Mutations in a nanobody against a DUF211 domain-containing protein

The surface covered by the binder joined two unlike parts of the target, a DUF211 domain-containing protein from Nitrososphaerota. One was a helical stretch, mostly greasy but with an acidic residue; the other was a strand offering both charged side chains and open backbone. Every structure and every binding effect described here was computed, and none was measured.

Target sequence: MPEGSKIAISKIVFDILKPHIPPLVDFVTEIASVSGLEKVDATIVEVDADTDTVKLVVEGNDINLEKLKEVIKKTGAVIHSIDQVVAVKR

Starting nanobody sequence: QVQLQESGGGLVQAGGSLRLSCAASGTIFSLNTLGWYRQAPGKERELVASINSGGSTKYADSVKGRFTISRDNAKNTVYLQMNSLKPEDTAVYYCAVLENLDPTGYRFELYWGQGTQVTVSS

Predicted starting complex, target first:
Amino acid sequence: MPEGSKIAISKIVFDILKPHIPPLVDFVTEIASVSGLEKVDATIVEVDADTDTVKLVVEGNDINLEKLKEVIKKTGAVIHSIDQVVAVKR
Amino acid sequence: QVQLQESGGGLVQAGGSLRLSCAASGTIFSLNTLGWYRQAPGKERELVASINSGGSTKYADSVKGRFTISRDNAKNTVYLQMNSLKPEDTAVYYCAVLENLDPTGYRFELYWGQGTQVTVSS
Repeated sequence: MPEGSKIAISKIVFDILKPHIPPLVDFVTEIASVSGLEKVDATIVEVDADTDTVKLVVEGNDINLEKLKEVIKKTGAVIHSIDQVVAVKR
Repeated sequence: QVQLQESGGGLVQAGGSLRLSCAASGTIFSLNTLGWYRQAPGKERELVASINSGGSTKYADSVKGRFTISRDNAKNTVYLQMNSLKPEDTAVYYCAVLENLDPTGYRFELYWGQGTQVTVSS
């Protein structure tokens, strides 16, 4: 990989549709397994009959987006959209 | 803001013990779930142990019976007692606080410390 001009993701905001189970606290704990994260902030913004809508904000150094998507899917959640990405030059 | 400081890491022979400590400021540990994660070179970060505000604990299968998480809410400190250490326990260990920002359970933030190196020699 080239050095000196690498672009690294430092923040992502997701709109998540999560089943009611597992609880939000356990969802956050599972997301926390992704390397490169320094902060995970999850908020339920709407509760429907079968799902919670969650705003998931992750911050870190060189976030692995594909791994993060994989972990989110493993929880049974669906990524409705990615609302923000912040990238910085290394 | 929340600040976490780990200590107690180092080099130890297989079969030995270490006790990790993590002190926090800017948050109240008694209301929060606390944990320890570790990351070995080239591997994913993994949850090692957690303890919730009610005192219930969880452990990774690889450490059950060897590691014990505990908390001292008066000192705003969480501990990891590591016994019977193995070379595969070699990693950077991170203290984590899962901060509850909403009494109804609708918002959580998770923070990590800087990490402390644990190296277990054979």

Residues were numbered sequentially along each chain, not by an antibody scheme. In the starting model, the third binding loop (CDR3) of the nanobody did most of the work. Its Leu98, Phe108 and Leu110 lay against target Leu24, Val25, Val28 and Ala32 on the helix, while its backbone paired with target Val40, Ala42 and Ile44 on the strand. Arg107 and Glu109 of the binder faced the charged strand residues Asp41 and Lys39. Outside CDR3, Lys58 formed a salt bridge with target Asp26, and the framework residues Tyr37 and Trp112 packed on Ala32.

1. The first mutant carried Glu109 to Lys, in CDR3. Glu109 formed a salt bridge with target Lys39, but also sat close to the like-charged Asp41. The mutant came out behind in the prediction, and the starting design stayed the incumbent. The model did not place the mutant reliably, so its contacts could not be read. Losing the attraction to Lys39 may have contributed, since lysine would repel that residue.

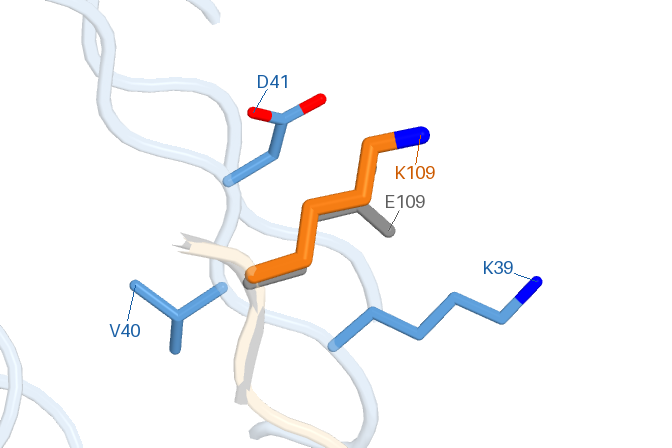
Glu109 to Lys near target Lys39, Val40 and Asp41, with the old side chain in gray, the new one in orange and the target's residues in blue. Dashes in these pictures mark polar contacts in a single prediction; the discussion ignores those that don't recur across predictions.

2. The next mutant combined Tyr106 to His and Arg107 to Ser, neighbours in CDR3. Tyr106 packed on target Ile44 and Val47 and shared a backbone hydrogen bond with Ile44; Arg107 formed a salt bridge with Asp41 and packed on Thr43. The predicted effect was positive, and this mutant became the incumbent. His106 now made its backbone bond with Ala42, and Ser107 rested on Asp41. Phe108 exchanged its backbone partner, Ala42, for Val40, and Glu109 was no longer paired with Lys39. These contacts do not explain the gain, which came despite a lost salt bridge and cannot be divided between the two mutations.

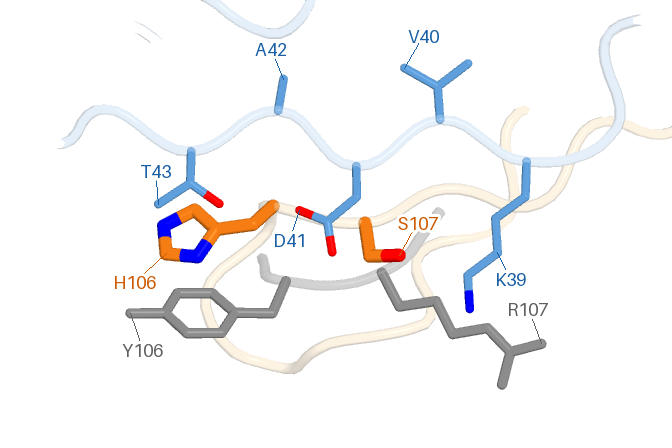
Tyr106 to His and Arg107 to Ser beside target Lys39, Val40, Asp41, Ala42 and Thr43, with the old binder laid onto the new pose.

3. Three mutations came together here: Ser50 to Asn in CDR2, and Leu98 to Arg and Phe108 to Arg in CDR3. Ser50 touched target Thr29, Leu98 packed on Val28 and Thr29, and Phe108 packed on Val25 and Val28. In the prediction this mutant came out far behind, so the incumbent was kept. No trustworthy placement emerged. Two positive charges set against a greasy helix face are a likely cause, though the trio was not separated.

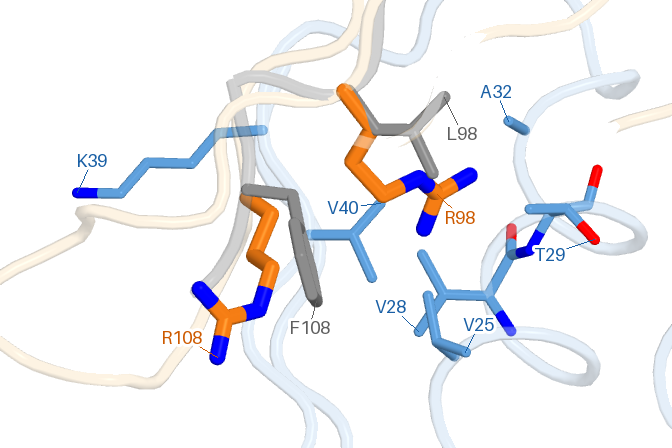
Leu98 to Arg and Phe108 to Arg near target Val25, Val28, Thr29, Ala32, Lys39 and Val40, with the mutant laid onto the earlier design's pose.

4. Leu34 to Met in CDR1 was joined by Leu98 to Phe and Phe108 to Ile in CDR3. Leu34 had no steady contact with the target, whereas Leu98 and Phe108 lay on the helix as before. The mutant came out far ahead in the prediction and took over as the incumbent. Phe98 now reached Val25, Val28, Thr29 and Ala32; Ile108 packed on Leu24, Val25 and Val28, and its backbone bonded to Ala42. Lys58 regained its salt bridge with Asp26. The broader greasy contact probably helped, but the share owed to each mutation is unknown.

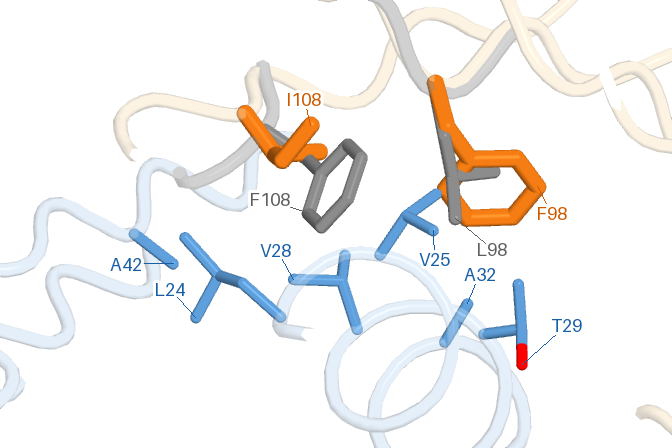
Leu98 to Phe and Phe108 to Ile over target Leu24, Val25, Val28, Thr29, Ala32 and Ala42, with the old binder laid onto the new pose.

5. Glu109 to Arg was tested alone. In the incumbent, Glu109 had only an unfavourable neighbour, the like-charged Asp41 of the target. The predicted effect was positive, and the mutant became the incumbent. Arg109 formed a salt bridge with Asp41, so the likely reason is that a repulsion was replaced by an attraction.

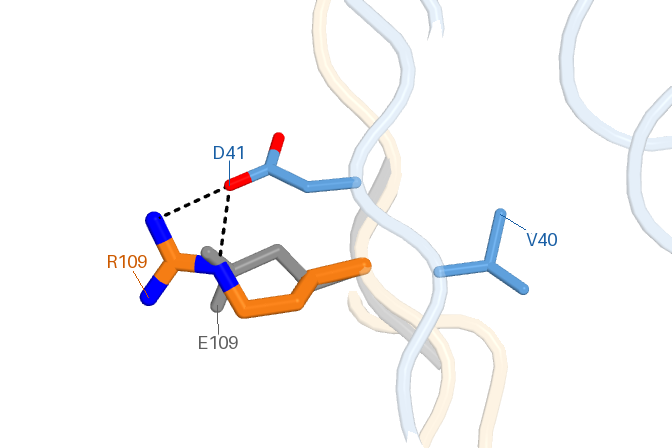
Glu109 to Arg beside target Val40 and Asp41.

6. This mutant paired Arg109 to His with Leu110 to Lys, both in CDR3. Arg109 held Asp41, while Leu110 packed on target Ala32 and Val40 and made a backbone hydrogen bond with Val40. The predicted effect was strongly negative, and the incumbent stood. The complex was not placed dependably. A charged lysine in a greasy spot is a plausible fault, but the weakened charge at position 109 could also have mattered.

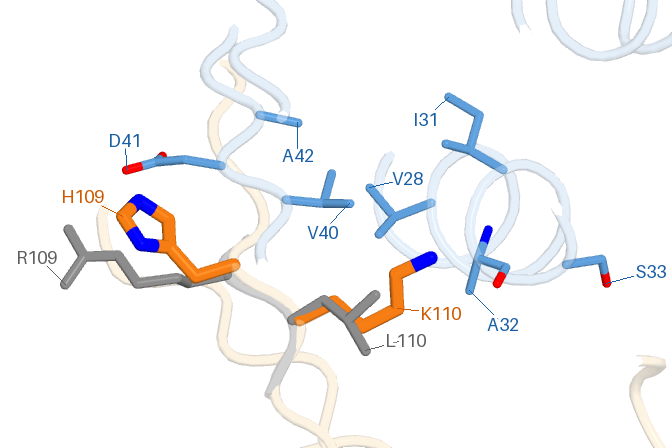
Arg109 to His and Leu110 to Lys around target Val28, Ile31, Ala32, Ser33, Val40, Asp41 and Ala42, with the mutant laid onto the earlier design's pose.

7. Leu110 to Lys was tried again, now with Thr33 to Ile in CDR1. Thr33 packed on target Val25, and Leu110 kept the contacts just described. Again the mutant came out far behind in the prediction, leaving the incumbent in place. It too lacked a reliable pose. Lysine at position 110 was common to both failures, which raises suspicion of it without isolating it.

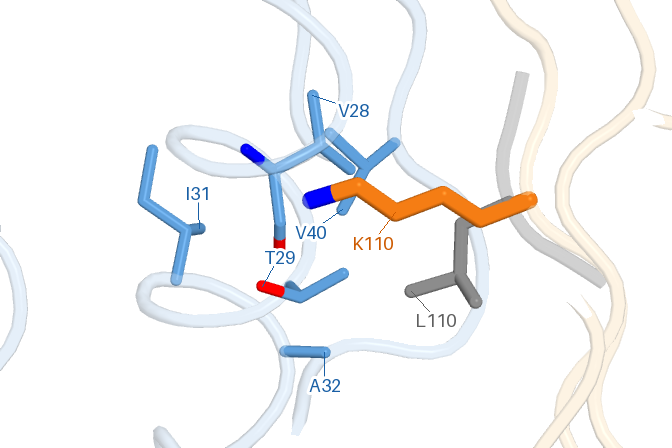
Leu110 to Lys near target Val28, Thr29, Ile31, Ala32 and Val40, with the mutant laid onto the earlier design's pose.

8. Ile108 to Lys was a single mutation at the centre of the helix contact, where Ile108 packed on target Leu24, Val25 and Val28. The mutant fell far behind in the prediction, and the incumbent was unchanged. Its contacts could not be resolved. The probable reason is that a charged side chain gains little among greasy residues.

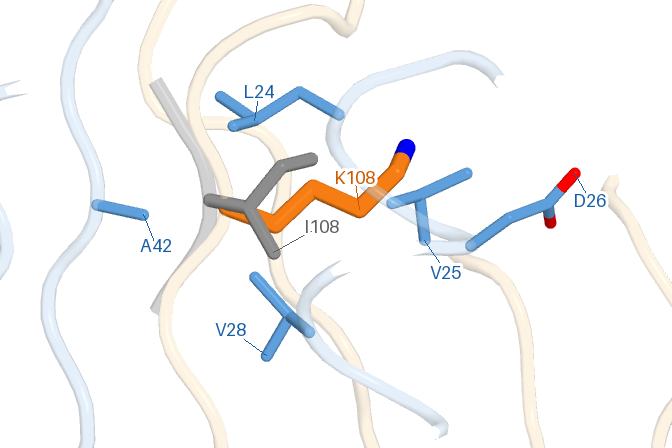
Ile108 to Lys facing target Leu24, Val25, Asp26, Val28 and Ala42, with the mutant laid onto the earlier design's pose.

9. Arg109 to Phe removed the side chain that formed the salt bridge with target Asp41. The predicted effect was negative, and large; the incumbent remained. Phe109 packed on Lys39 and Asp41, and Ser107 gained a hydrogen bond to Thr43. Contact was therefore kept, but phenylalanine has no charge with which to answer Asp41, which probably explains the loss.

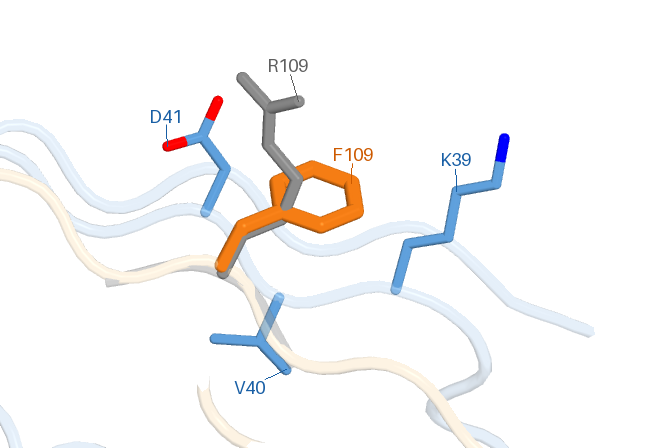
Arg109 to Phe at target Lys39, Val40 and Asp41.

10. Three neighbours in CDR3 changed at once: Ser107 to Lys, Ile108 to Arg and Arg109 to Tyr. Ser107 only grazed the strand and Leu24, Ile108 packed on the helix, and Arg109 paired with Asp41. This mutant came out far behind in the prediction, and the incumbent held. No pose could be trusted. Arginine in the greasy site of Ile108 is one likely cause, and the lost charge pair another.

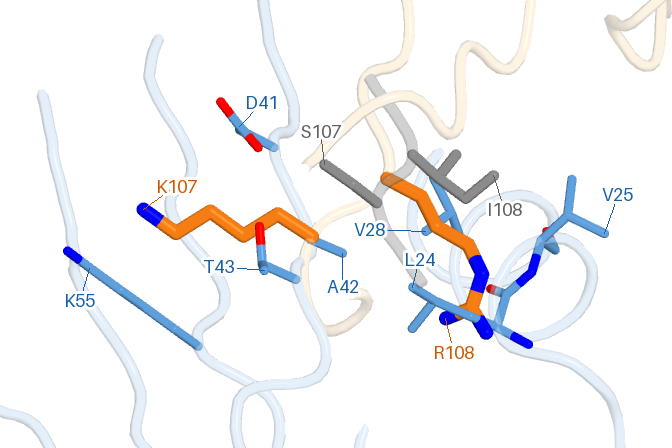
Ser107 to Lys and Ile108 to Arg near target Leu24, Val25, Val28, Asp41, Ala42, Thr43 and Lys55, with the mutant laid onto the earlier design's pose.

11. Phe98 to Ser was made alone, where Phe98 packed on target Val25, Val28, Thr29 and Ala32. The predicted effect was strongly negative, so the incumbent was retained. Ser98 kept only a faint touch on Val25. Thr33 also lost its packing on Val25, and Trp112 its hydrogen bond to the backbone of Leu37. Glu44 gained a salt bridge with Lys67, evidently not enough to compensate. Serine is probably too small and polar to fill the place of phenylalanine.

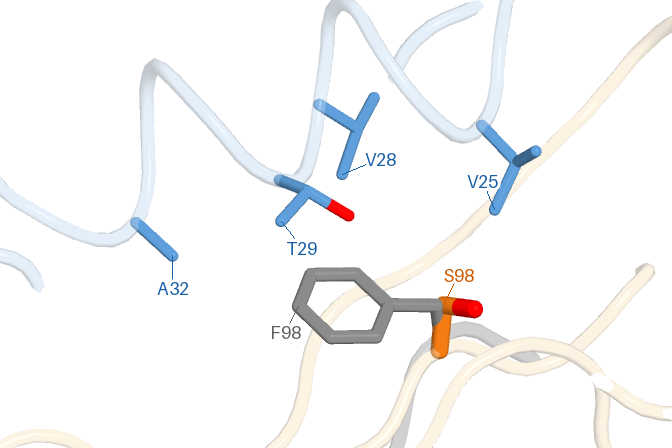
Phe98 to Ser over target Val25, Val28, Thr29 and Ala32.

12. Gly105 to Ile was combined with Ile108 to Leu. Gly105 scarcely met target Leu24, while Ile108 packed on the helix. The mutant came out far behind in the prediction, and the incumbent stayed. Its placement was unreliable. Leucine is as greasy as isoleucine, so polarity cannot explain the result; the added bulk at Gly105 or the altered shape at 108 may be to blame.

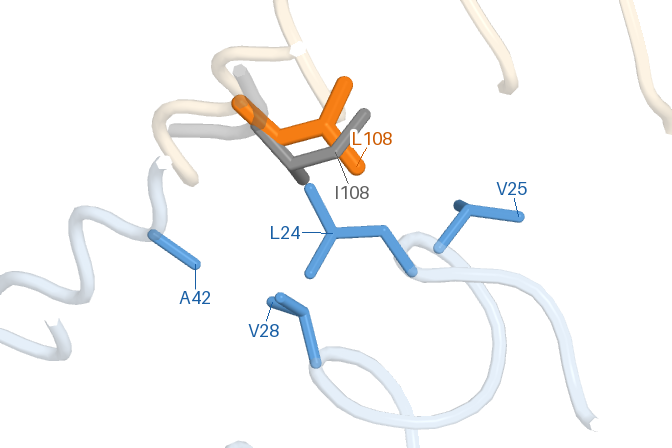
Ile108 to Leu beside target Leu24, Val25, Val28 and Ala42.

13. Phe98 to Arg and Ile108 to Ser changed both main helix contacts of CDR3. Phe98 covered Val25, Val28, Thr29 and Ala32 of the target, and Ile108 covered Leu24, Val25 and Val28. A large negative effect was predicted, and the incumbent was not replaced. The model offered no dependable contacts. The likely reason is that two greasy side chains gave way to polar ones, though their shares are unknown.

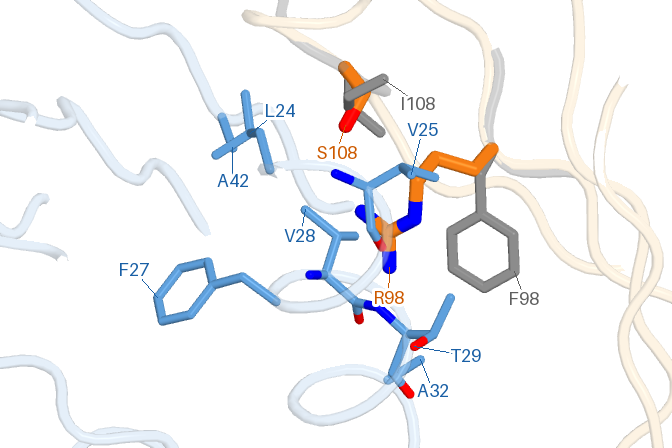
Phe98 to Arg and Ile108 to Ser near target Leu24, Val25, Phe27, Val28, Thr29, Ala32 and Ala42, with the mutant laid onto the earlier design's pose.

14. Lys58 to Arg, in CDR2, exchanged one positive residue for another at the salt bridge with target Asp26. The mutant came out level with the incumbent, which was kept. Arg58 paired with Glu30 instead of Asp26. One acidic partner probably substituted for the other.

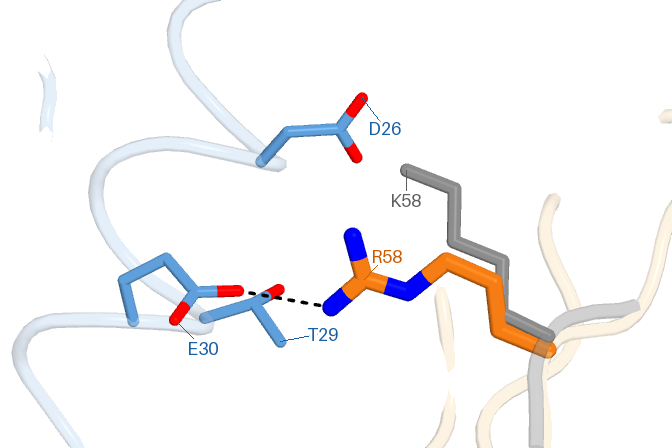
Lys58 to Arg near target Asp26, Thr29 and Glu30.

15. Phe98 to Leu, Ile108 to Phe and Leu110 to Arg were combined. The first two restored the starting residues at positions packed on the helix; the third altered the contact with target Ala32 and Val40. The mutant came out far behind in the prediction, and the incumbent stood. Its pose was not reliable. Arginine's charge at position 110 is a plausible cause, but the two reversals may also have contributed.

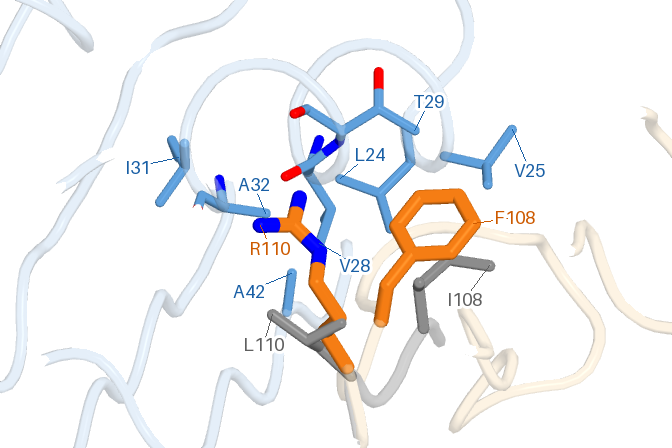
Ile108 to Phe and Leu110 to Arg around target Leu24, Val25, Val28, Thr29, Ile31, Ala32 and Ala42, with the mutant laid onto the earlier design's pose.

16. Ser107 to Asn replaced a small polar residue that lightly brushed target Leu24, Asp41, Ala42 and Thr43. The predicted effect was close to nil, and the incumbent stayed. Asn107 made hydrogen bonds to Asp41, Thr43 and the backbone of Ala42. Why these added nothing is not evident from the contacts.

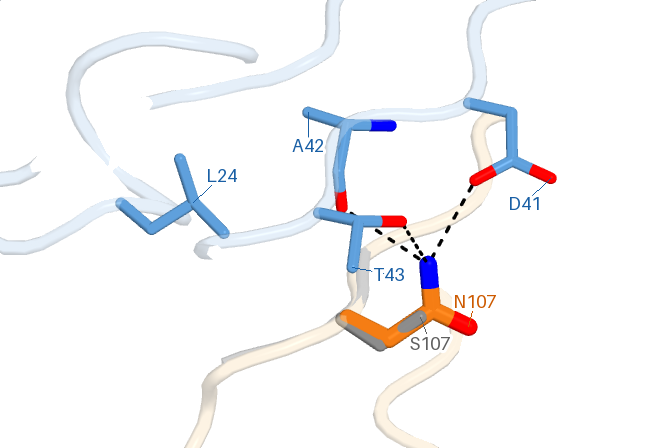
Ser107 to Asn beside target Leu24, Asp41, Ala42 and Thr43.

The best design overall was thus the mutant from paragraph 5, predicted to be far better than the start. It carried Leu34 to Met, Leu98 to Phe, Tyr106 to His, Arg107 to Ser, Phe108 to Ile and Glu109 to Arg.

Final nanobody sequence: QVQLQESGGGLVQAGGSLRLSCAASGTIFSLNTMGWYRQAPGKERELVASINSGGSTKYADSVKGRFTISRDNAKNTVYLQMNSLKPEDTAVYYCAVFENLDPTGHSIRLYWGQGTQVTVSS

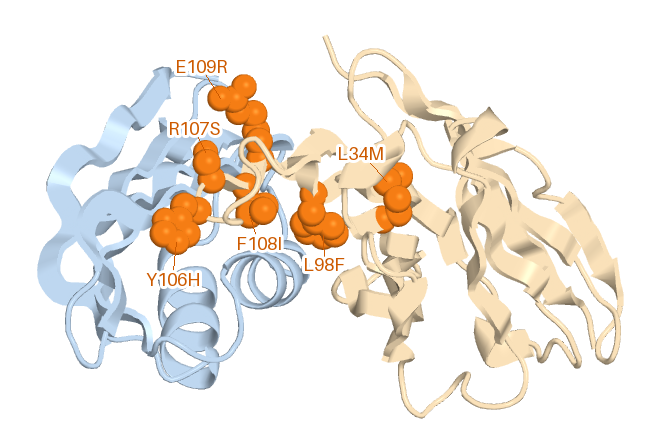
The whole final complex, with the target in pale blue, the binder in pale orange and the side chains that differ from the start as orange spheres.

For this target, the predictions favored a greasy CDR3 against the helix and a positive charge facing Asp41. Position 98 called for a large greasy side chain: phenylalanine arrived in a successful set, and serine alone failed badly. Position 108 suited isoleucine and did not tolerate lysine; leucine and phenylalanine failed there only in combinations, so their own effects remain open. Leucine at 110 is best kept, since every mutant with a charged residue there failed, although never as a single mutation.

At position 109, arginine served well once Ser107 was in place, and phenylalanine did not. Lysine had failed there in the starting design, beside Arg107, so the surroundings may matter as much as the charge. Position 107 accepted serine or asparagine, and position 58 lysine or arginine, with little predicted difference. The main things to avoid are charged or small polar side chains against the helix, and the loss of the positive partner for Asp41.